# Side-chain swaps in a minibinder against ribosomal protein bS6

A tryptophan lies on a β-strand of the target, small ribosomal subunit protein bS6 from Clostridia. The site spans that strand, its neighbors and adjoining loops, and the binder is a helical protein of 76 residues.

Target sequence: MRKYECLYIIDAELEEDAIQAEVDKYAQLLEKHECEEVSIDAWGKRRLAYEIRKKREGYYVLMEYNGPADFVSELERLMGIDEKVMKYLVTKKEK

Starting binder sequence: SFEEALRNAASDLLSLFKKLGYDASELANAMRESFKRGLKPSEAYDKVVELLPDSEELMDALEKFVIAYRRARDAQ

This is the structural model for those sequences.
Amino acid sequence: MRKYECLYIIDAELEEDAIQAEVDKYAQLLEKHECEEVSIDAWGKRRLAYEIRKKREGYYVLMEYNGPADFVSELERLMGIDEKVMKYLVTKKEK
Amino acid sequence: SFEEALRNAASDLLSLFKKLGYDASELANAMRESFKRGLKPSEAYDKVVELLPDSEELMDALEKFVIAYRRARDAQ
Repeated sequence: MRKYECLYIIDAELEEDAIQAEVDKYAQLLEKHECEEVSIDAWGKRRLAYEIRKKREGYYVLMEYNGPADFVSELERLMGIDEKVMKYLVTKKEK
Repeated sequence: SFEEALRNAASDLLSLFKKLGYDASELANAMRESFKRGLKPSEAYDKVVELLPDSEELMDALEKFVIAYRRARDAQ
């Protein structure tokens, strides 16, 4: 079990309900994979530092969690194939 | 230390910004003042992103900066 931070960006052109569903999807994913001390900080819509898929805004979410190291690959895989996720970064938090 | 990691992430962002041909004094001040004032990571992001040109490399550096920023804030 190690501490991780995941910053991910949801397509801001989605309807509010669809954005919330994405936030809930990954929160539930963490729960299913025995992740603990889960903190979800939804920053909301804000300017991208560069255009992604011809879009200039994204909905930013910063998750922090304590979880198994082998889950990181699965999280990255799921976010990578999710068309509603524009970008993601998972980092291990050093103690 | 988390503070050292924050300084390194800030330095990386500043170095890339300078390499792209920009004067980094305003950017350096924005990062320093954000931390000094205790801004939330999302607020620090907003202050910095408005100063950046359109660049994937700068976006990557900014994301690493805000993660380091959050870690340093939480350690205080």

Every structure and binding outcome here comes from computation rather than experiment. Each candidate carries one or more swaps in the binder and is compared with the reference, the best design so far.

## E56D and M59T

This pair is likely a major setback. In the reference, both residues sit on binder helix 4: E56 rests against target Y50, and M59 reaches target A49, Y50, I52 and K87. The candidate has no reliable pose. Shorter side chains may fall short of that surface, though the two effects cannot be separated.

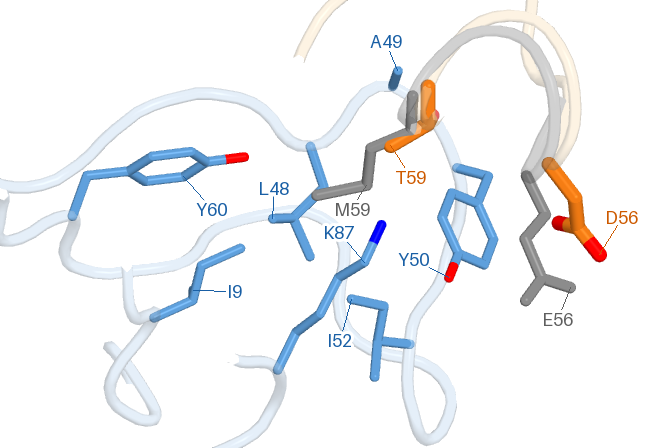
E56D and M59T near target A49, Y50 and K87, with old side chains gray, new ones orange and target residues blue. These views use one predicted model apiece and draw its polar contacts as dashes; the discussion ignores those that don't recur across predictions.

## M59F

The M59F variant is predicted to bind less strongly. The ring keeps target A49, Y50 and K87, adds I9, L48 and Y60, and loses I52. Touching more residues does not help here, perhaps because a flexible methionine fits this largely nonpolar patch better than a rigid ring.

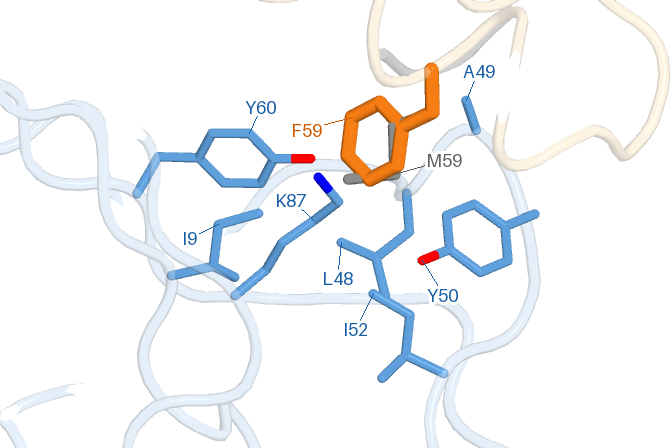
M59F among target I9, L48, A49, Y50, I52, Y60 and K87.

## V49M

V49M is expected to leave the binder less able to bind. On helix 3, valine touches target A49, and methionine extends to R47 as well. However, binder P41 loses target W43, and binder Y45 loses its hydrogen bond to the target R47 backbone. The longer chain may nudge the helix out of place.

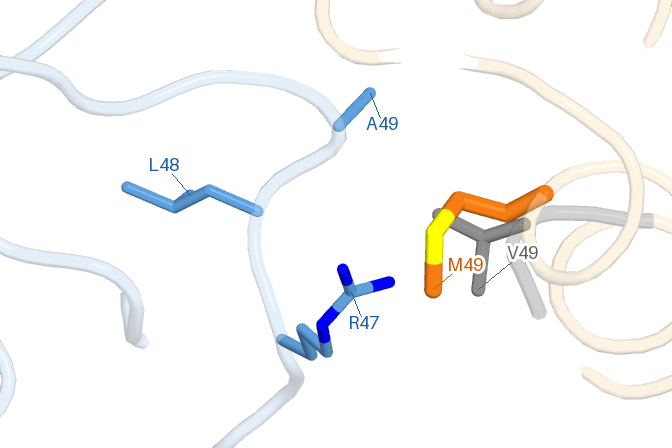
V49M beside target R47, L48 and A49.

## P53A and E56S

Predicted affinity for this pair declines from the reference. Binder loop position 53 only grazes target A49 with either residue, and serine at 56 still meets target Y50. Binder D74 is no longer close to the like charge of target E64, which ought to help. The contacts do not explain the decline.

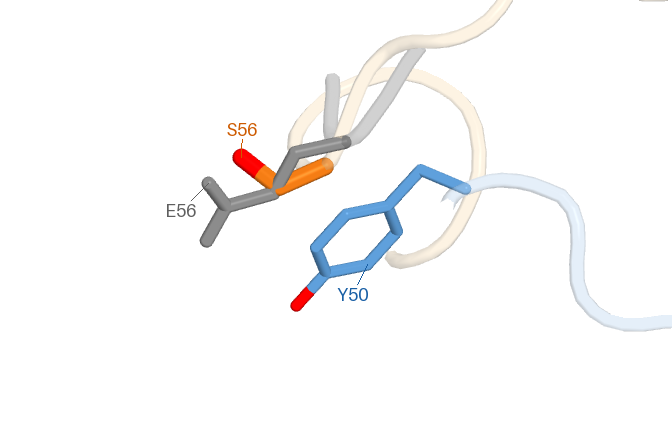
E56S beside target Y50.

## F2L

The binder with F2L is a comparable hit to the reference, by prediction. Phenylalanine on helix 1 leans on target E94, whereas leucine makes no lasting contact. That peripheral contact seems to contribute little in this design, and the reference stays unchanged.

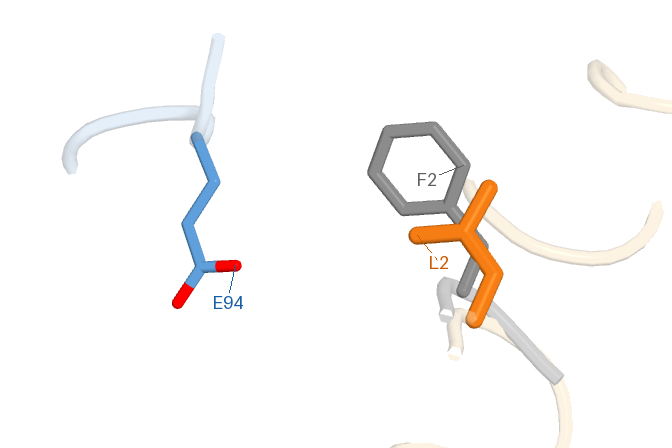
F2L near target E94.

## D46R and E56I

Modelled binding for this pair is severely impaired. No dependable pose emerges. In the reference, binder D46 on helix 3 forms a salt bridge with target R46, and binder E56 lies against target Y50. Placing arginine opposite arginine plausibly turns attraction into repulsion, but the isoleucine may share the blame.

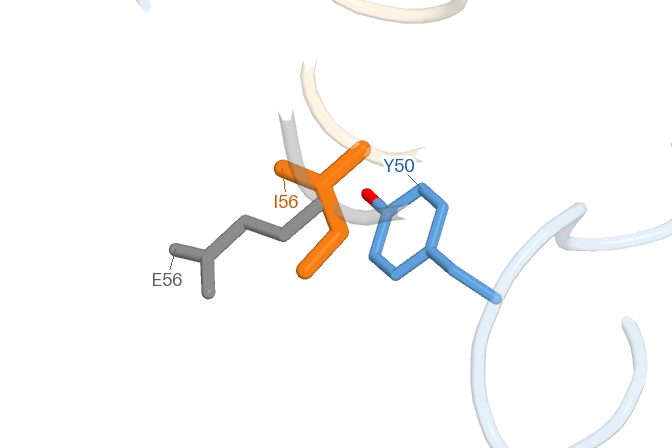
E56I beside target Y50.

## Y45R

Y45R is likely a large setback. Binder Y45 on helix 3 nestles against target W43, R46 and Y60, and hydrogen-bonds to both Y60 and the R47 backbone. With arginine, the binder cannot be placed confidently. This single swap suggests that the tyrosine is an anchor, combining a flat ring with a hydroxyl where a positive charge would face the target's own arginines.

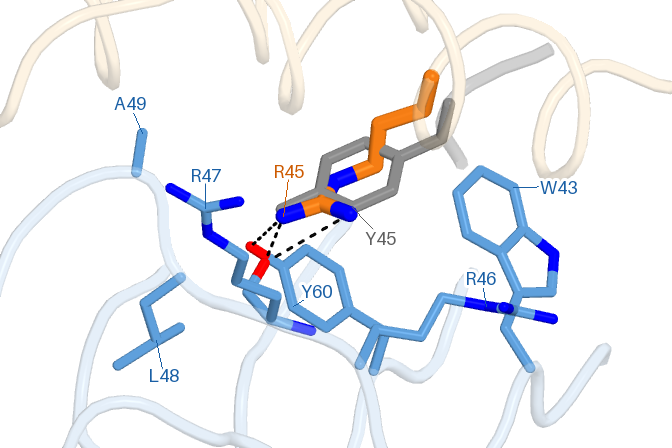
Y45R among target W43, R46, R47 and Y60.

## Y45E, D46N and D74P

This variant is predicted to bind far less strongly. Its pose is uncertain. The swaps remove the binder's tyrosine ring and the charge that pairs with target R46, while putting proline, a poor helix former, into helix 4. Any relief from removing binder D74 near target E64 is evidently outweighed, though no one swap can be singled out.

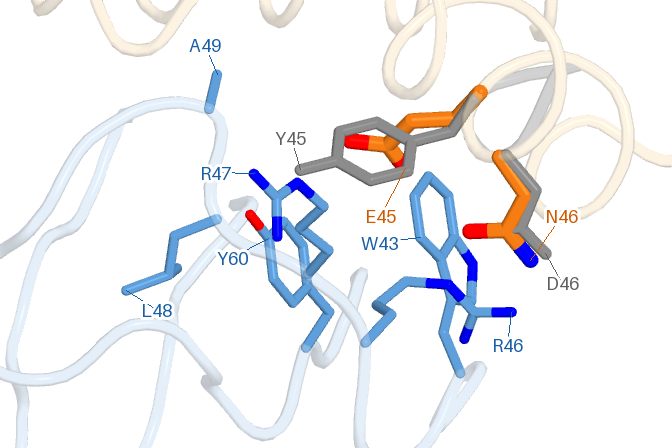
Y45E and D46N laid onto the reference pose, near target W43, R46, R47 and Y60.

## D54T

D54T is expected to leave the binder less able to engage the target. In the loop between binder helices 3 and 4, aspartate touches target Y50 and forms a salt bridge with target R56. Threonine keeps only the Y50 contact, so the missing charge pair is the likely cost.

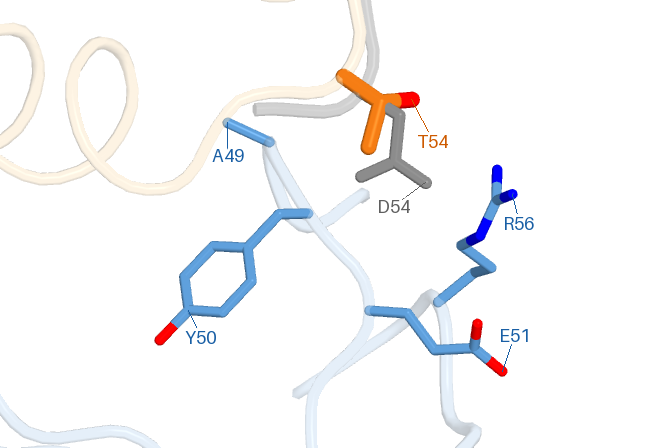
D54T near target Y50 and R56.

## F2H, S42W and D46Y

Computed affinity for this trio falls steeply from the reference. No trustworthy pose remains. Originally, binder F2 touches target E94, S42 on helix 3 touches target W43, and D46 pairs with target R46. Two bulky rings on helix 3 could crowd the interface while removing a salt bridge, but individual effects are unresolved.

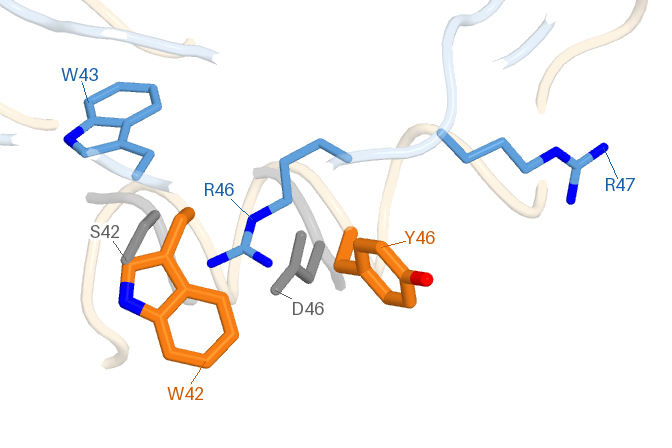
S42W and D46Y near target W43, R46 and R47.

## R71N

The binder with R71N is predicted to be a stronger hit than the reference. Arginine on helix 4 forms a salt bridge with target E5, hydrogen-bonds to T91 and the K92 backbone, and touches K93. Asparagine keeps just a hydrogen bond to E5 and the K93 contact. The lost contacts do not explain the gain; perhaps a short, neutral chain sits more easily beside the target's lysines. R71N enters the reference.

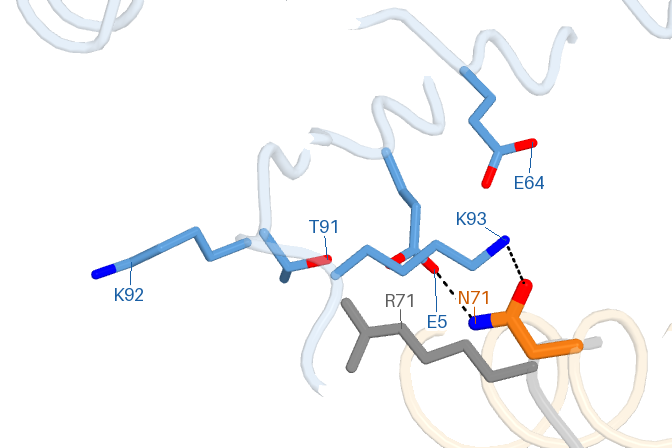
R71N among target E5, T91, K92 and K93.

## M59Y and E63W

Modelled binding for this pair is heavily impaired. On binder helix 4, tyrosine at 59 loses target I52 but adds I9 and a hydrogen bond to Y60. Tryptophan at 63 retains target L7 and K87 and spreads onto I9, Y88 and L89, giving up the glutamate's salt bridge with K87. Two neighboring rings may be too bulky, and M59F already hints that position 59 disfavors one.

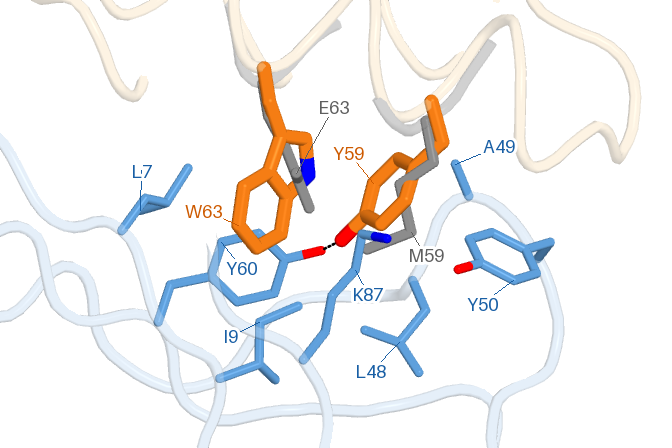
M59Y and E63W among target L7, I9, Y50, Y60 and K87.

## F2Y

F2Y is likely a setback. In the current reference, binder F2 lies against target K93 and K95. Tyrosine instead touches E94 and hydrogen-bonds to its backbone. The new bond may not repay the lost lysine contacts, although the neutral result for F2L makes that reading tentative.

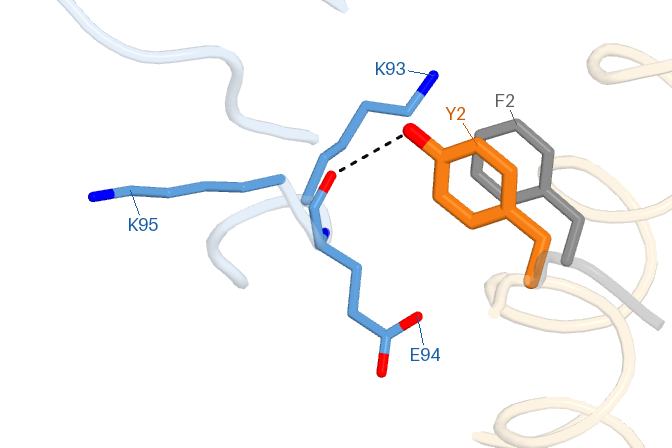
F2Y beside target K93, E94 and K95.

## S42P and D54P

This double variant is predicted to bind much less strongly. It yields no credible pose. Binder S42 normally meets target W43, while binder D54 touches Y50 and pairs with R56. Proline at 54 removes the charge that D54T suggests is useful and may also distort the loop. This candidate alone cannot separate the two prolines.

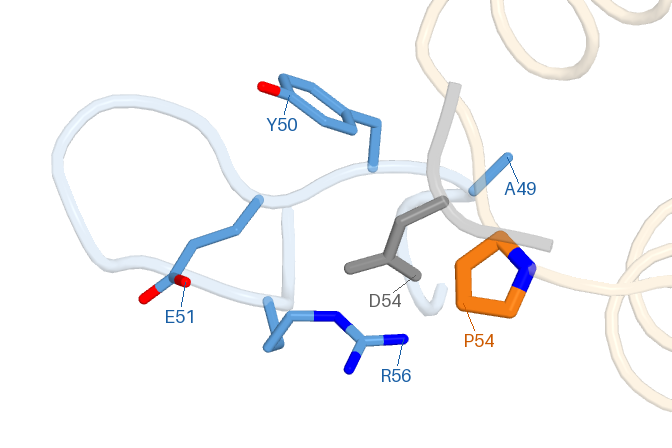
D54P near target Y50 and R56.

## A5V, L6A and S42P

These swaps are expected to leave the binder better able to bind. On helix 1, position 5 goes from no stable contact to brushing target E94, and position 6 stays off the target. Proline at 42 keeps target W43 and adds R46, although binder Y45 loses W43.

Proline often suits a helix's first turn, and its ring may fit well here, but the credit belongs to the trio. Its tolerance also points to D54P as the main problem in the previous candidate. All three swaps join the reference.

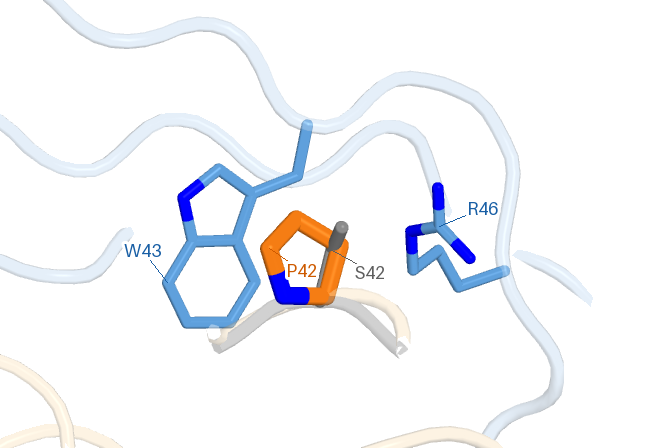
S42P against target W43 and R46.

## E50M and L52V

Predicted affinity drops sharply with this pair. The binder has no well-defined placement. In the reference, binder E50 on helix 3 only skims target R47, and loop residue L52 skims R47 and A49. Such light contacts do not explain the drop; lost charge attraction or disturbed packing within the binder are possibilities.

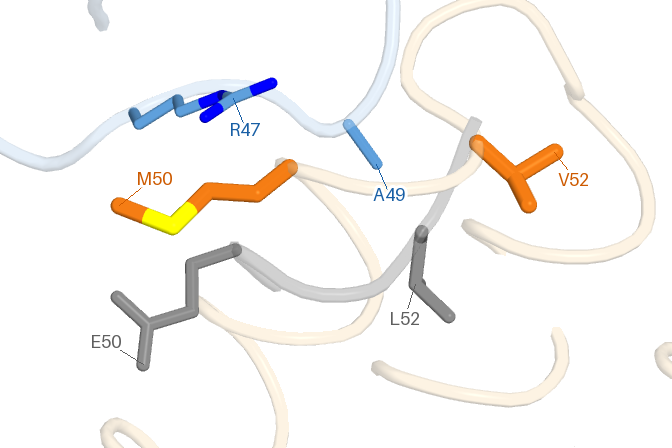
E50M and L52V laid onto the reference pose, near target R47 and A49.

## D46P and M59I

The binder with these swaps is expected to be a far weaker hit than the reference. No convincing pose is found. Proline removes the salt bridge with target R46 and may kink binder helix 3. Branched isoleucine replaces a methionine that now spans target L48, A49, Y50, I52 and K87. Either could be responsible.

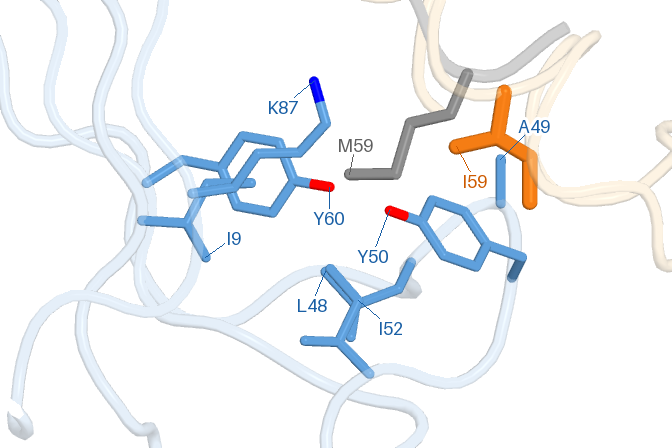
M59I laid onto the reference pose, among target L48, A49, Y50, I52 and K87.

## I67E

The model predicts greatly impaired binding for I67E. Binder I67 on helix 4 covers target E5 and L7, whereas the glutamate candidate cannot be positioned with confidence. A carboxylate here would probably be partly buried against leucine and repelled by E5, suggesting a need for a nonpolar side chain.

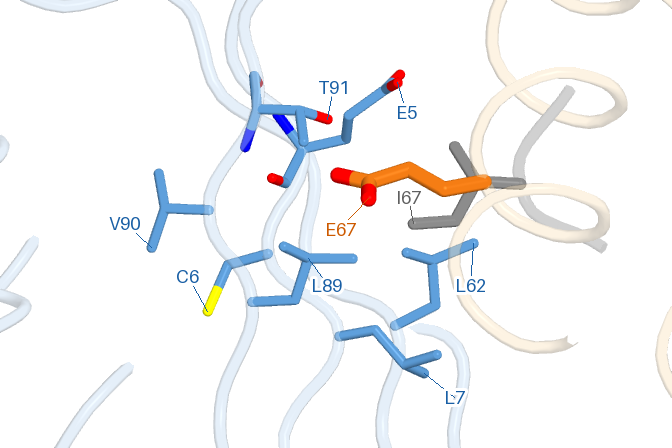
I67E laid onto the reference pose, near target E5, L7, L62 and L89.

## F2Y and E63I

This pair is likely an improvement. Binder Y2 touches target K93, E94 and K95, as phenylalanine does in the current reference. Isoleucine at 63 keeps target L7 and K87 and adds L89, giving up a salt bridge with K87 that binder E56 now supplies. Binder M59 trades target I52 for Y60, binder K64 gains L89, and binder S55 loses its backbone hydrogen bond with A49.

F2Y alone is unfavorable in an earlier reference, so E63I is the more plausible contributor, placing a compact nonpolar group against two leucines. It is not tested alone, however. Both swaps are kept.

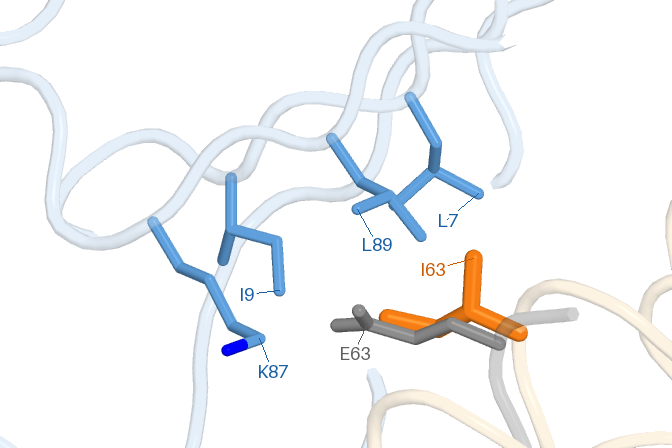
E63I among target L7, I9, K87 and L89.

## The resulting design

The best design overall carries F2Y, A5V, L6A, S42P, E63I and R71N. It is predicted to bind far better than the starting binder, with a confidently modelled interface.

Final binder sequence: SYEEVARNAASDLLSLFKKLGYDASELANAMRESFKRGLKPPEAYDKVVELLPDSEELMDALIKFVIAYRNARDAQ

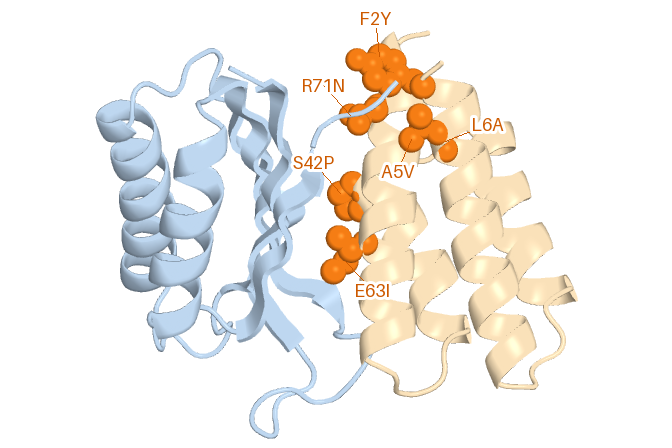
The whole final complex, with the target pale blue, the binder pale orange and side chains that differ from the start as orange spheres.

## What this target wants from a binder

The predictions favor an interface carried by binder helices 3 and 4 and their connecting loop. On helix 3, they favor tyrosine at 45 to pack and hydrogen-bond at target Y60, valine at 49 against target A49, and a compact residue at 42 beside target W43. On helix 4, they favor flexible methionine at 59, isoleucine at 67 and probably 63 over the target's strand leucines, and short, neutral asparagine at 71 beside target E5.

Acidic binder residues meet the surrounding positive charges: D54 pairs with target R56, D46 with target R46, and E56 and D60 with target K87. Only D54 is tested by a single swap. Binder R70, never varied, pairs with target D41 and E64.

The predictions argue against arginine at binder position 45, glutamate at 67, methionine at 49, aromatic rings at 59 and losing the acid at 54. Every candidate replacing binder D46 also fares poorly, always alongside other swaps. Overall, the predictions favor well-fitting side chains over those that simply touch more of the target.